Side-chain swaps in a nanobody against a lipocalin-like protein

The target was a lipocalin-like domain-containing protein from Bacteroidota.

Target sequence: MKKLISTFLLTVLLPTFMFCQDATNQTSVKTKTGIIKIEGQWEQLNTAEDSGQTYLKNKEGVIIAVAQNAKKSYPFFDSTKSNDDNLTSFYTWDSDYYKENNFKTAKLKENKALEYIIWKYNDNKADNVFLFASTKNSFLNLLVYTNNWPEAEKIIFLEKTYKLNK

Starting nanobody, numbered sequentially along the chain: QVQLVESGGGLVQAGGSLRLSCAASGRFFPKQHMGWFRQAPGKERDIVAAITQRRGKTYYADSVKGRFTISRDNAKNTVYLQMNSLKPEDTAVYYCNAVGFTHSDYGEPTSWGQGTQVTVSS

Predicted structure:
């Protein structure tokens, strides 16, 4: 019995985990609508079934999350409206939720040409900084959650990650 | 951990009405936008209606607009779907769940419940 448990654990951990850390210094995250590449070595934690967010952590203890879901799965999506209008609705849907729950929120940056919005809320422990983007058929949600990086570094990381997958 | 239990389904003739309920169990109540979804045989699960947490703003799929009404009772931690003028095309298993938002530390993930069957005969 203990031999089987040890053999199974060793087999499952060694091949899969080691191949996720390739020489390009990137981590790949599977989402509902595709794969998102992230610079650096990130350990995958859990995936939330409702939002599709996959949480990851690096050696420094920085938390990030990635979700990419079909646009039509969101109740605010309106195929008769522009991509910019639908991206604004995506931002409003989530940011209004936190505002209604008495968290401080702020829009930090908007790039209409590249179709993304960067915004944050503070959960009384740290800033949750998001990049929300519109792709062809999906909305992308990236999160950085850490007290170890200044806000400018969080924004740079988010923009770099989005551009890497554009 | 939030558990979601759907009820109120059944067999009804076309033109009839049903009222579905979605109860959240446990001490932790959902502080989320909530929605009703449905899955017909051989199809993907699609959103039907959604309601925001505090202001109660509602959204509906075009196929049900004007016939279905979503509501919530925060005192009972319950979300409802009033379905009127039912059509055979509304036949599906109906589920409730939280509808898309993100955070690292707020709220617990929800899982799909068993759903409640709605069958509309012609």
């Amino acid at each position: 019995m203990k031999k089987l448990i040890s053999t199974f654990l060793l087999t499952v951990l060694l091949p899969t985990f080691m191949f996720c850390q390739d020489a390009t210094n990137q981590t790949s995250v599977k989402t509902k609508t595709g794969i998102i590449k992230i610079e650096g070595q990130w350990e995958q934690l859990n995936t939330a079934e409702d939002s599709g967010q996959t949480y990851l952590k690096n050696k420094e203890g920085v938390i990030i999350a990635v979700a990419q879901n079909a646009k039509k799965s969101y109740p605010f999506f309106d195929s008769t409206k522009s991509n910019d209008d639908n991206l604004t609705s995506f931002y409003t849907w989530d940011s209004d939720y936190y505002k209604e729950n008495n968290f401080k929120t702020a829009k930090l940056k908007e790039n209409k040409a590249l179709e993304y919005i960067i915004w944050k809320y503070n959960d009384n422990k740290a800033d949750n900084v998001f990049l929300f983007a519109s792709t062809k058929n999906s909305f992308l949600n990236l999160l950085v959650y850490t007290n170890n990086w200044p806000e400018a570094e969080k924004i740079i990381f988010l923009e770099k990650t989005y551009k890497l997958n554009k | 951990q939030v558990q979601l239990v759907e009820s109120g389904g059944g067999l009804v003739q076309a033109g009839g009405s049903l009222r579905l309920s979605c109860a959240a169990s446990g001490r932790f109540f959902p502080k989320q936008h909530m929605g009703w979804f449905r899955q017909a045989p051989g199809k993907e699960r699609d959103i039907v209606a959604a309601i925001t947490q505090r202001r109660g703003k509602t959204y509906y799929a075009d196929s049900v607009k004007g016939r279905f009404t979503i509501s919530r009772d925060n005192a009972k931690n319950t979300v409802y779907l009033q379905m009127n003028s039912l059509k055979p095309e509304d036949t599906a298993v109906y589920y409730c769940n939280a509808v898309g938002f993100t955070h690292s530390d707020y709220g617990e993930p929800t899982s799909w419940g068993q759903g409640t069957q709605v069958t509309v005969s012609s």

All structures and binding effects here are predictions and may be mistaken.

The first step was G100A in the binder's CDR3, where glycine had only grazed target Y74, W93 and D94. Predicted affinity increased, making this variant the incumbent, the design on which further swaps were made. Alanine lay lightly against target D50 and S51, while binder F101 and T102 gained hydrogen bonds to target N141 and Y98, respectively. Alanine is less flexible than glycine and probably helped by reshaping the loop.

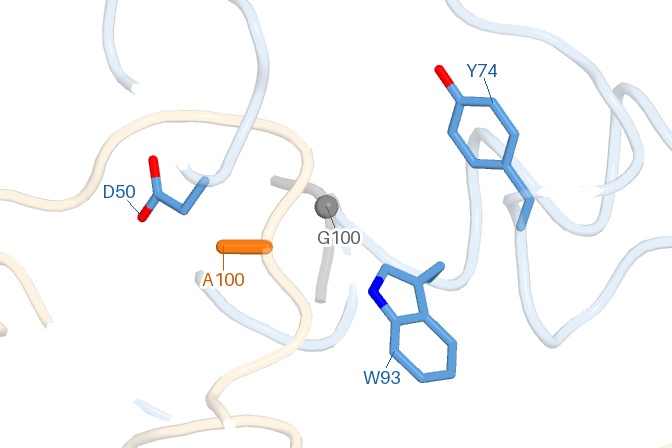
G100A is shown with the old residue in gray, the new in orange and target D50, Y74 and W93 in blue. Each close-up shows one of several predicted models, with close polar atoms joined by dashes; the description keeps to bonds found in a majority of the models.

Next came R55V/H103G. In CDR2, R55 had formed salt bridges with target D96 and E100; in CDR3, H103 had rested on target Y55 and hydrogen-bonded through its backbone to target Q53 and Y98. Predicted binding was greatly reduced, and the incumbent stayed. The complex could not be modelled reliably, so lost charge pairing and a looser loop are only possible explanations.

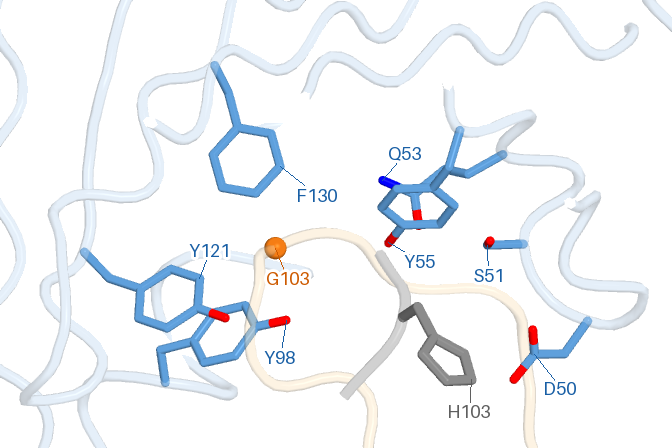
H103G is laid onto the earlier pose, near target Q53, Y55 and Y98.

F101I/T102N changed adjacent CDR3 residues. F101 had nestled among target Y74, P75, F76, F90 and W93, while T102 had hydrogen-bonded to target D94 and Y98 and touched F130 and F132. Predicted affinity increased greatly, and both swaps were kept. Isoleucine sat against target D94, Y97 and Y98, and the asparagine side chain bonded to target D94 and N141. An amide can both donate and accept hydrogen bonds, which may suit this polar spot, although neither swap was tested alone.

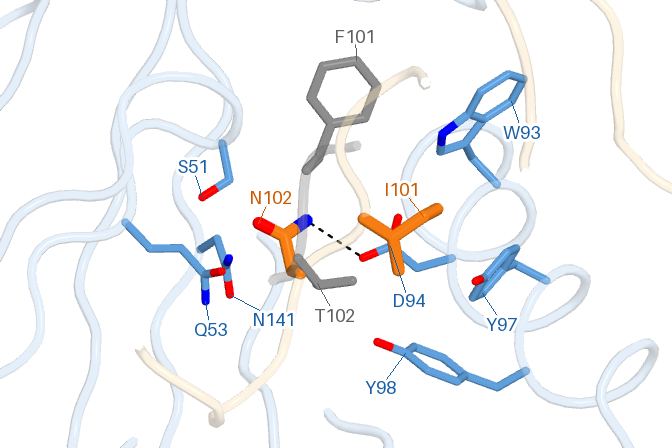
F101I/T102N appears with target W93, D94, Y97, Y98 and N141.

The following step, I101V/G107N, shortened the CDR3 side chain lying on target D94, Y97 and Y98 and replaced a glycine that brushed target N46. The pair was predicted to be advantageous and joined the incumbent. Valine kept the same partners, N107 made no lasting contact, and the backbone of binder A100 gained a hydrogen bond to target W93. The loop may have settled better, but the contacts do not clearly explain the gain.

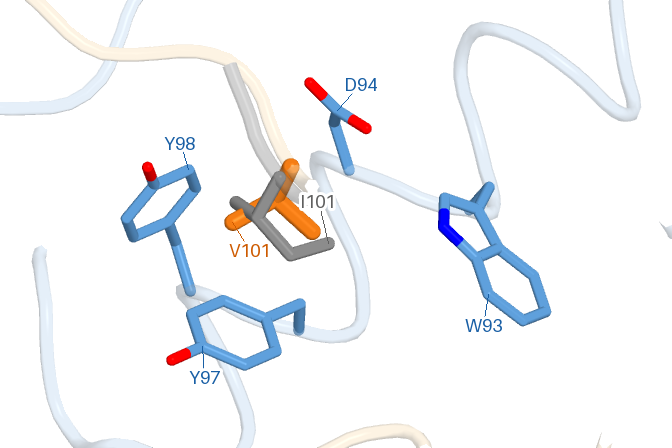
I101V is shown beside target W93, D94, Y97 and Y98.

S104R/P109Y also lay in CDR3. S104 had hydrogen-bonded to target N128 and touched Y145, whereas P109 had no consistent partner. Predicted binding was improved, and both swaps were carried forward. Arginine retained the backbone bond to target N128 and lay against N128 and Y145, while tyrosine reached target A48 and E49. Either larger side chain could have helped by covering more surface.

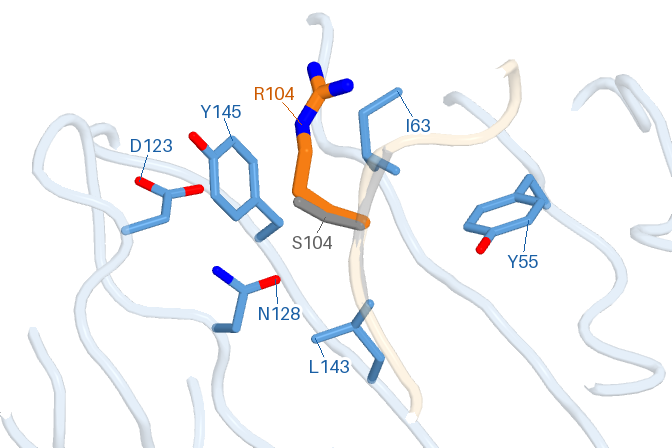
S104R appears with target D123, N128, L143 and Y145.

In R54K/N102P, the CDR2 arginine had hydrogen-bonded to target N101 and the backbone of E100, and the CDR3 asparagine to target D94, Y98 and N141. Predicted affinity decreased sharply, so the pair was dropped. Lysine held on to target E100 but not N101, and proline lost the bonds to D94 and N141. Proline has neither a backbone NH nor a polar side chain, a plausible source of the loss.

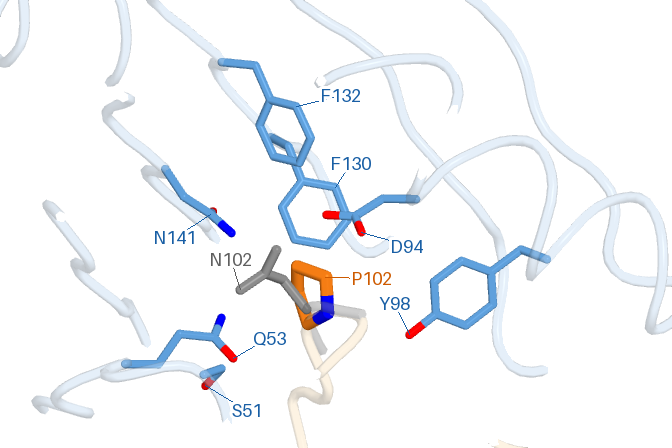
N102P is shown among target D94, Y98, F130 and N141.

R54K/V99S again replaced the arginine beside target E100 and N101, along with a CDR3 valine that had pressed on target P75 and W93. This was predicted to be very damaging and was not kept. No dependable binding geometry emerged, though a small, polar serine would probably cover those rings poorly.

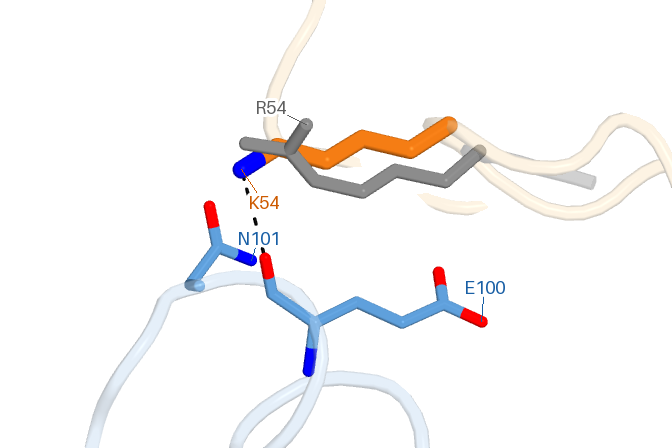
R54K appears beside target E100 and N101.

R54K/R104P combined the same CDR2 swap with replacement of the arginine lying on target N128 and Y145. Predicted binding was essentially unchanged, and the incumbent remained. Lysine still touched target E100, and proline met N128 and Y145 without the backbone bond. Neither arginine seemed essential, unless the swaps offset each other.

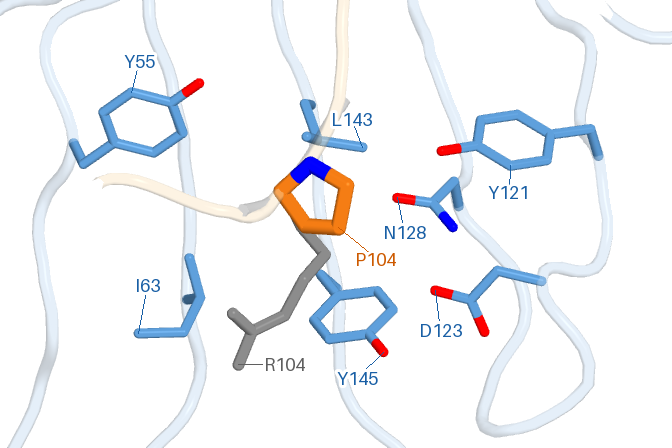
R104P is shown with target D123, N128, L143 and Y145.

R54K/V101P paired that lysine with a change to the valine seated against target W93, D94, Y97 and Y98. A large decrease in predicted affinity left the incumbent in place. Lysine stayed on target E100, but proline lay over by D50 and S51, suggesting that CDR3 had lost its seat on the aromatic patch.

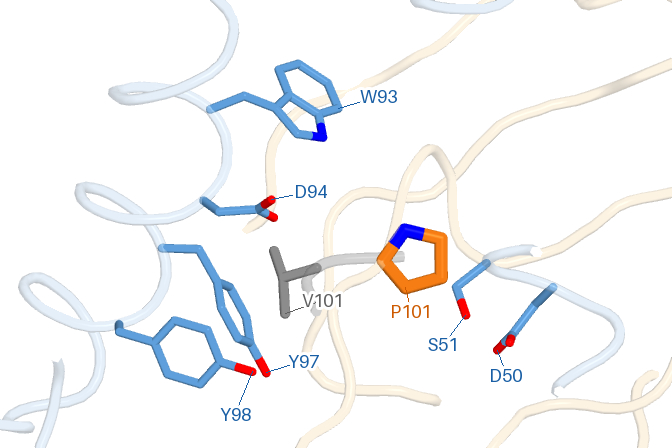
V101P appears with target D50, S51, W93, D94, Y97 and Y98.

V101P was then made alone, removing the same valine from that patch. Predicted binding was again greatly reduced, and the swap was discarded. Proline shifted to target D50 and S51 as before. It was therefore enough to cause a large loss without R54K, perhaps because its ring forced a different backbone path.

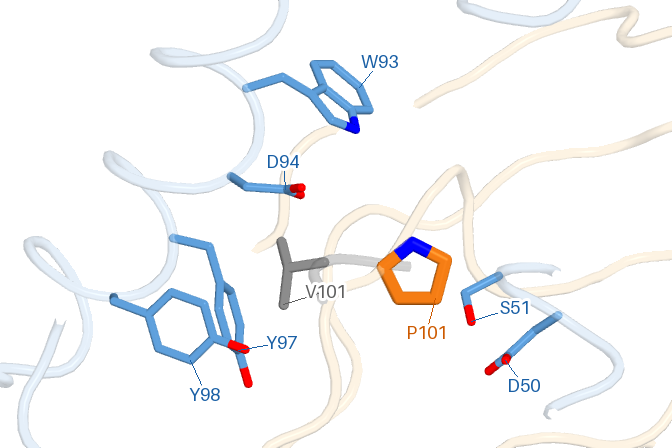
V101P is shown with target D50 and S51 and helix residues W93, D94, Y97 and Y98.

H103S/Y106E followed in CDR3. The H103 backbone had bonded to target Q53 and Y55, and Y106 had leaned on target L45, N46 and Y55, with a backbone bond to N46. Predicted to be highly damaging, the pair was set aside. Serine kept only the bond to target Y55, and glutamate found no stable partner. A charged, flexible side chain was probably a poor substitute for a ring, though the serine may also have contributed.

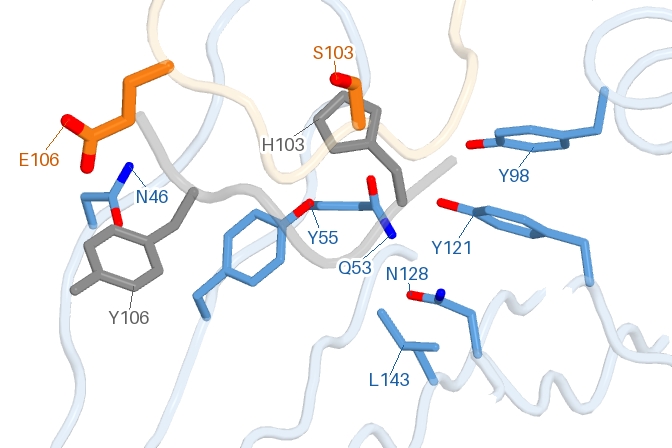
H103S/Y106E appears near target N46, Q53 and Y55.

V99Q/N102S altered the valine on target P75 and W93 and the asparagine that fitted against target Q53, F130 and N141. Predicted affinity decreased steeply, and neither swap was retained. Glutamine touched the same rings but lost the backbone bond to target W93. Serine preserved the asparagine's hydrogen bonds but fitted closely only against target F130, so those bonds were apparently not enough to maintain the fit.

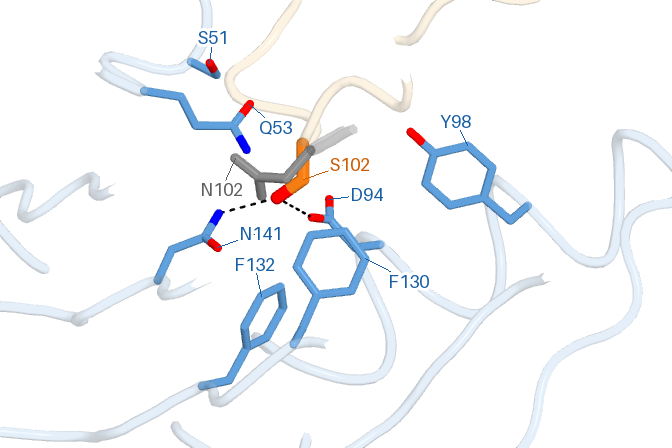
N102S is shown with target Q53, D94, Y98, F130 and N141.

T52Y/S111G replaced a CDR2 threonine resting on target W93 and a CDR3 serine that skimmed target E49. Predicted binding was severely reduced, and the incumbent stood. There was no trustworthy model of the complex to inspect. Tyrosine may have been too bulky, or glycine may have loosened the base of CDR3.

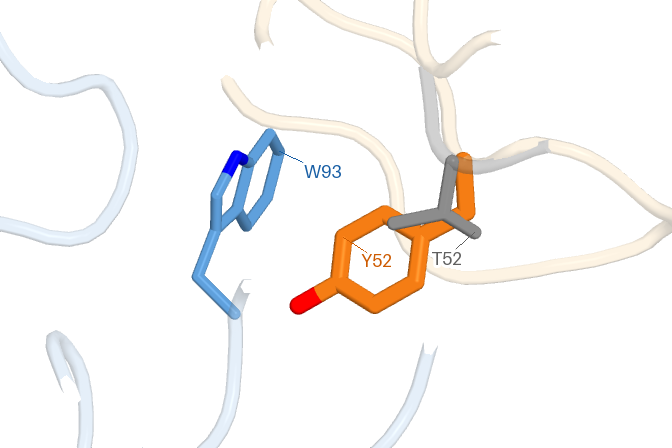
T52Y is laid onto the earlier pose beside target W93.

T52V/Y109L changed that threonine on target W93 together with the tyrosine covering target A48 and E49. The combination was predicted to be strongly damaging and went no further. Valine still met target W93, but leucine moved to D50, and binder V99 lost its bond to W93. Loss of either the threonine hydroxyl or the tyrosine ring might have shifted the binder.

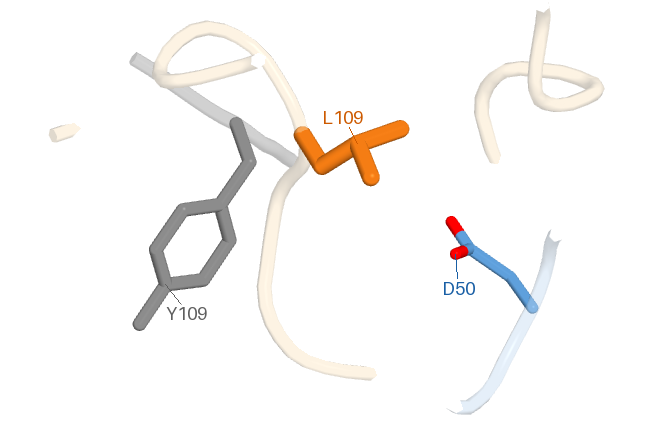
Y109L appears near target D50, with the old binder laid onto the new pose.

A50T was a lone swap in CDR2, where alanine had touched target P75. Predicted affinity decreased greatly, so alanine stayed. Threonine also reached P75, but binder Y59 parted from target F76, and binder R54 lost its bond to target N101. The branched side chain probably needed more room than this site offered.

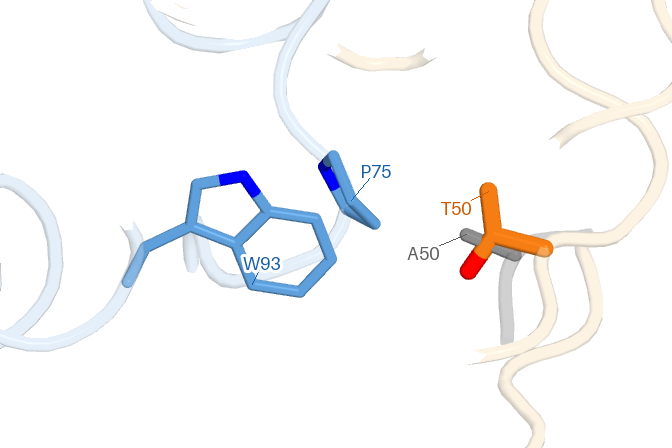
A50T is shown beside target P75 and W93.

Y106H exchanged the CDR3 ring lying against target L45, N46 and Y55. The swap was predicted to be tolerated, with too little difference to displace the incumbent. Histidine kept those partners and the backbone bond to N46, suggesting that another flat ring could do the same job.

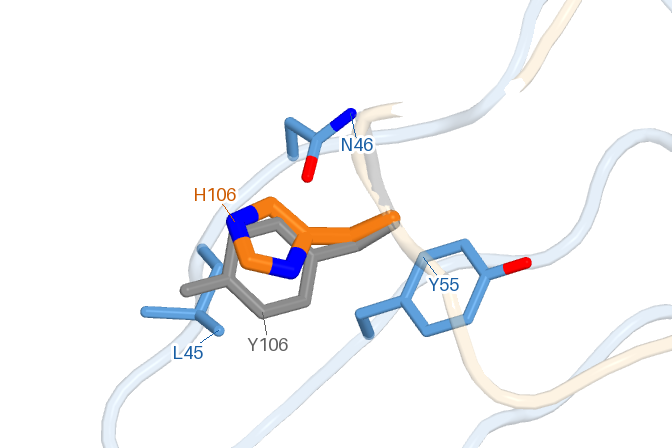
Y106H appears with target L45, N46 and Y55.

H103L/T110H changed CDR3 residues that had bonded through their backbones, H103 to target Q53 and Y55 and T110 to target D50. Predicted binding was much reduced, and the pair was rejected. The variant could not be placed with confidence, leaving the cause unclear, although a side chain can influence where its backbone sits.

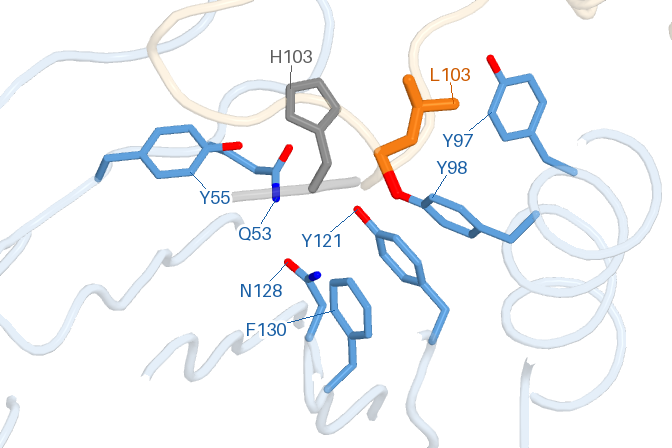
H103L is shown near target Q53, Y55 and Y98.

Y106T/T110N replaced the ring on target L45, N46 and Y55 and the threonine bonded to target D50. Predicted affinity decreased markedly, and the incumbent held. T106 touched only target Y55, while N110 had no persistent contact. Lost ring coverage, the lost backbone bond to D50, or both could account for this.

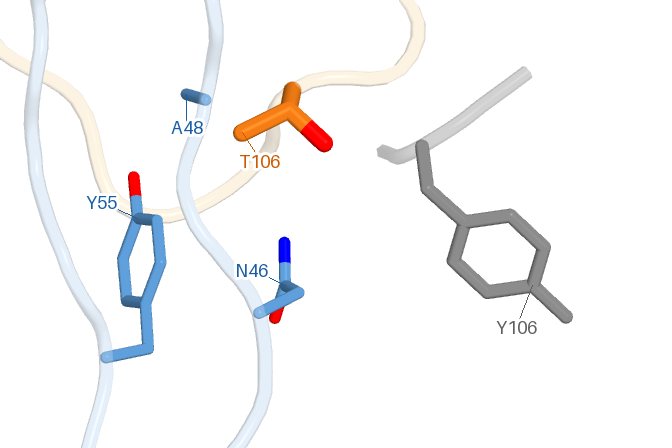
Y106T appears with target N46, A48 and Y55, with the old binder laid onto the new pose.

The best design overall was the incumbent established by S104R/P109Y. It carried G100A/F101V/T102N/S104R/G107N/P109Y, all in CDR3. Its interface was modelled with confidence, and its predicted binding was greatly improved over the start.

Final nanobody: QVQLVESGGGLVQAGGSLRLSCAASGRFFPKQHMGWFRQAPGKERDIVAAITQRRGKTYYADSVKGRFTISRDNAKNTVYLQMNSLKPEDTAVYYCNAVAVNHRDYNEYTSWGQGTQVTVSS

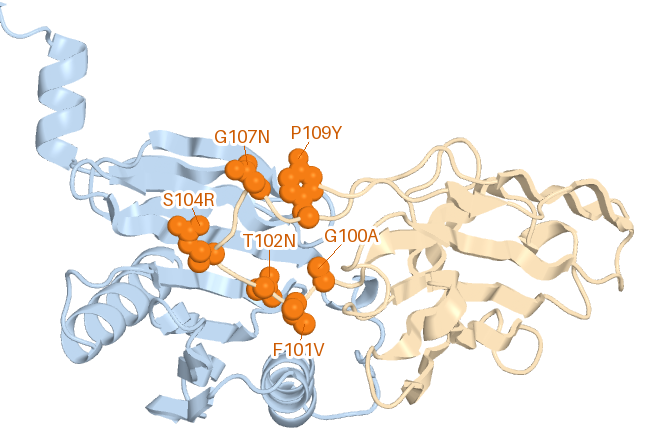
The final complex shows the target in pale blue, the binder in pale orange and the side chains that differ from the start as orange spheres.

For this target, the predictions favored compact side chains around target P75, W93, Y97 and Y98: alanine at binder position 50, threonine at 52 and valines at 99 and 101, alongside binder H33 and Y59, which were never varied. They preferred alanine to glycine at binder position 100, and the best design used asparagine at 102 to bridge target D94 and N141. Further along CDR3, they favored a ring at 106, either tyrosine or histidine, and designs with tyrosine at 109 and threonine at 110 beside target A48 to D50. Binder positions 54 and 104 appeared more permissive, while binder R55 supplied a positive charge for target E100.

The clearest things to avoid were proline at binder position 101 and threonine at 50, each predicted to be very damaging alone. Paired swaps also argued, less directly, against polar residues at 99, proline or serine at 102, removing the ring at 106 or 109, and replacing binder T52, R55, H103 or T110.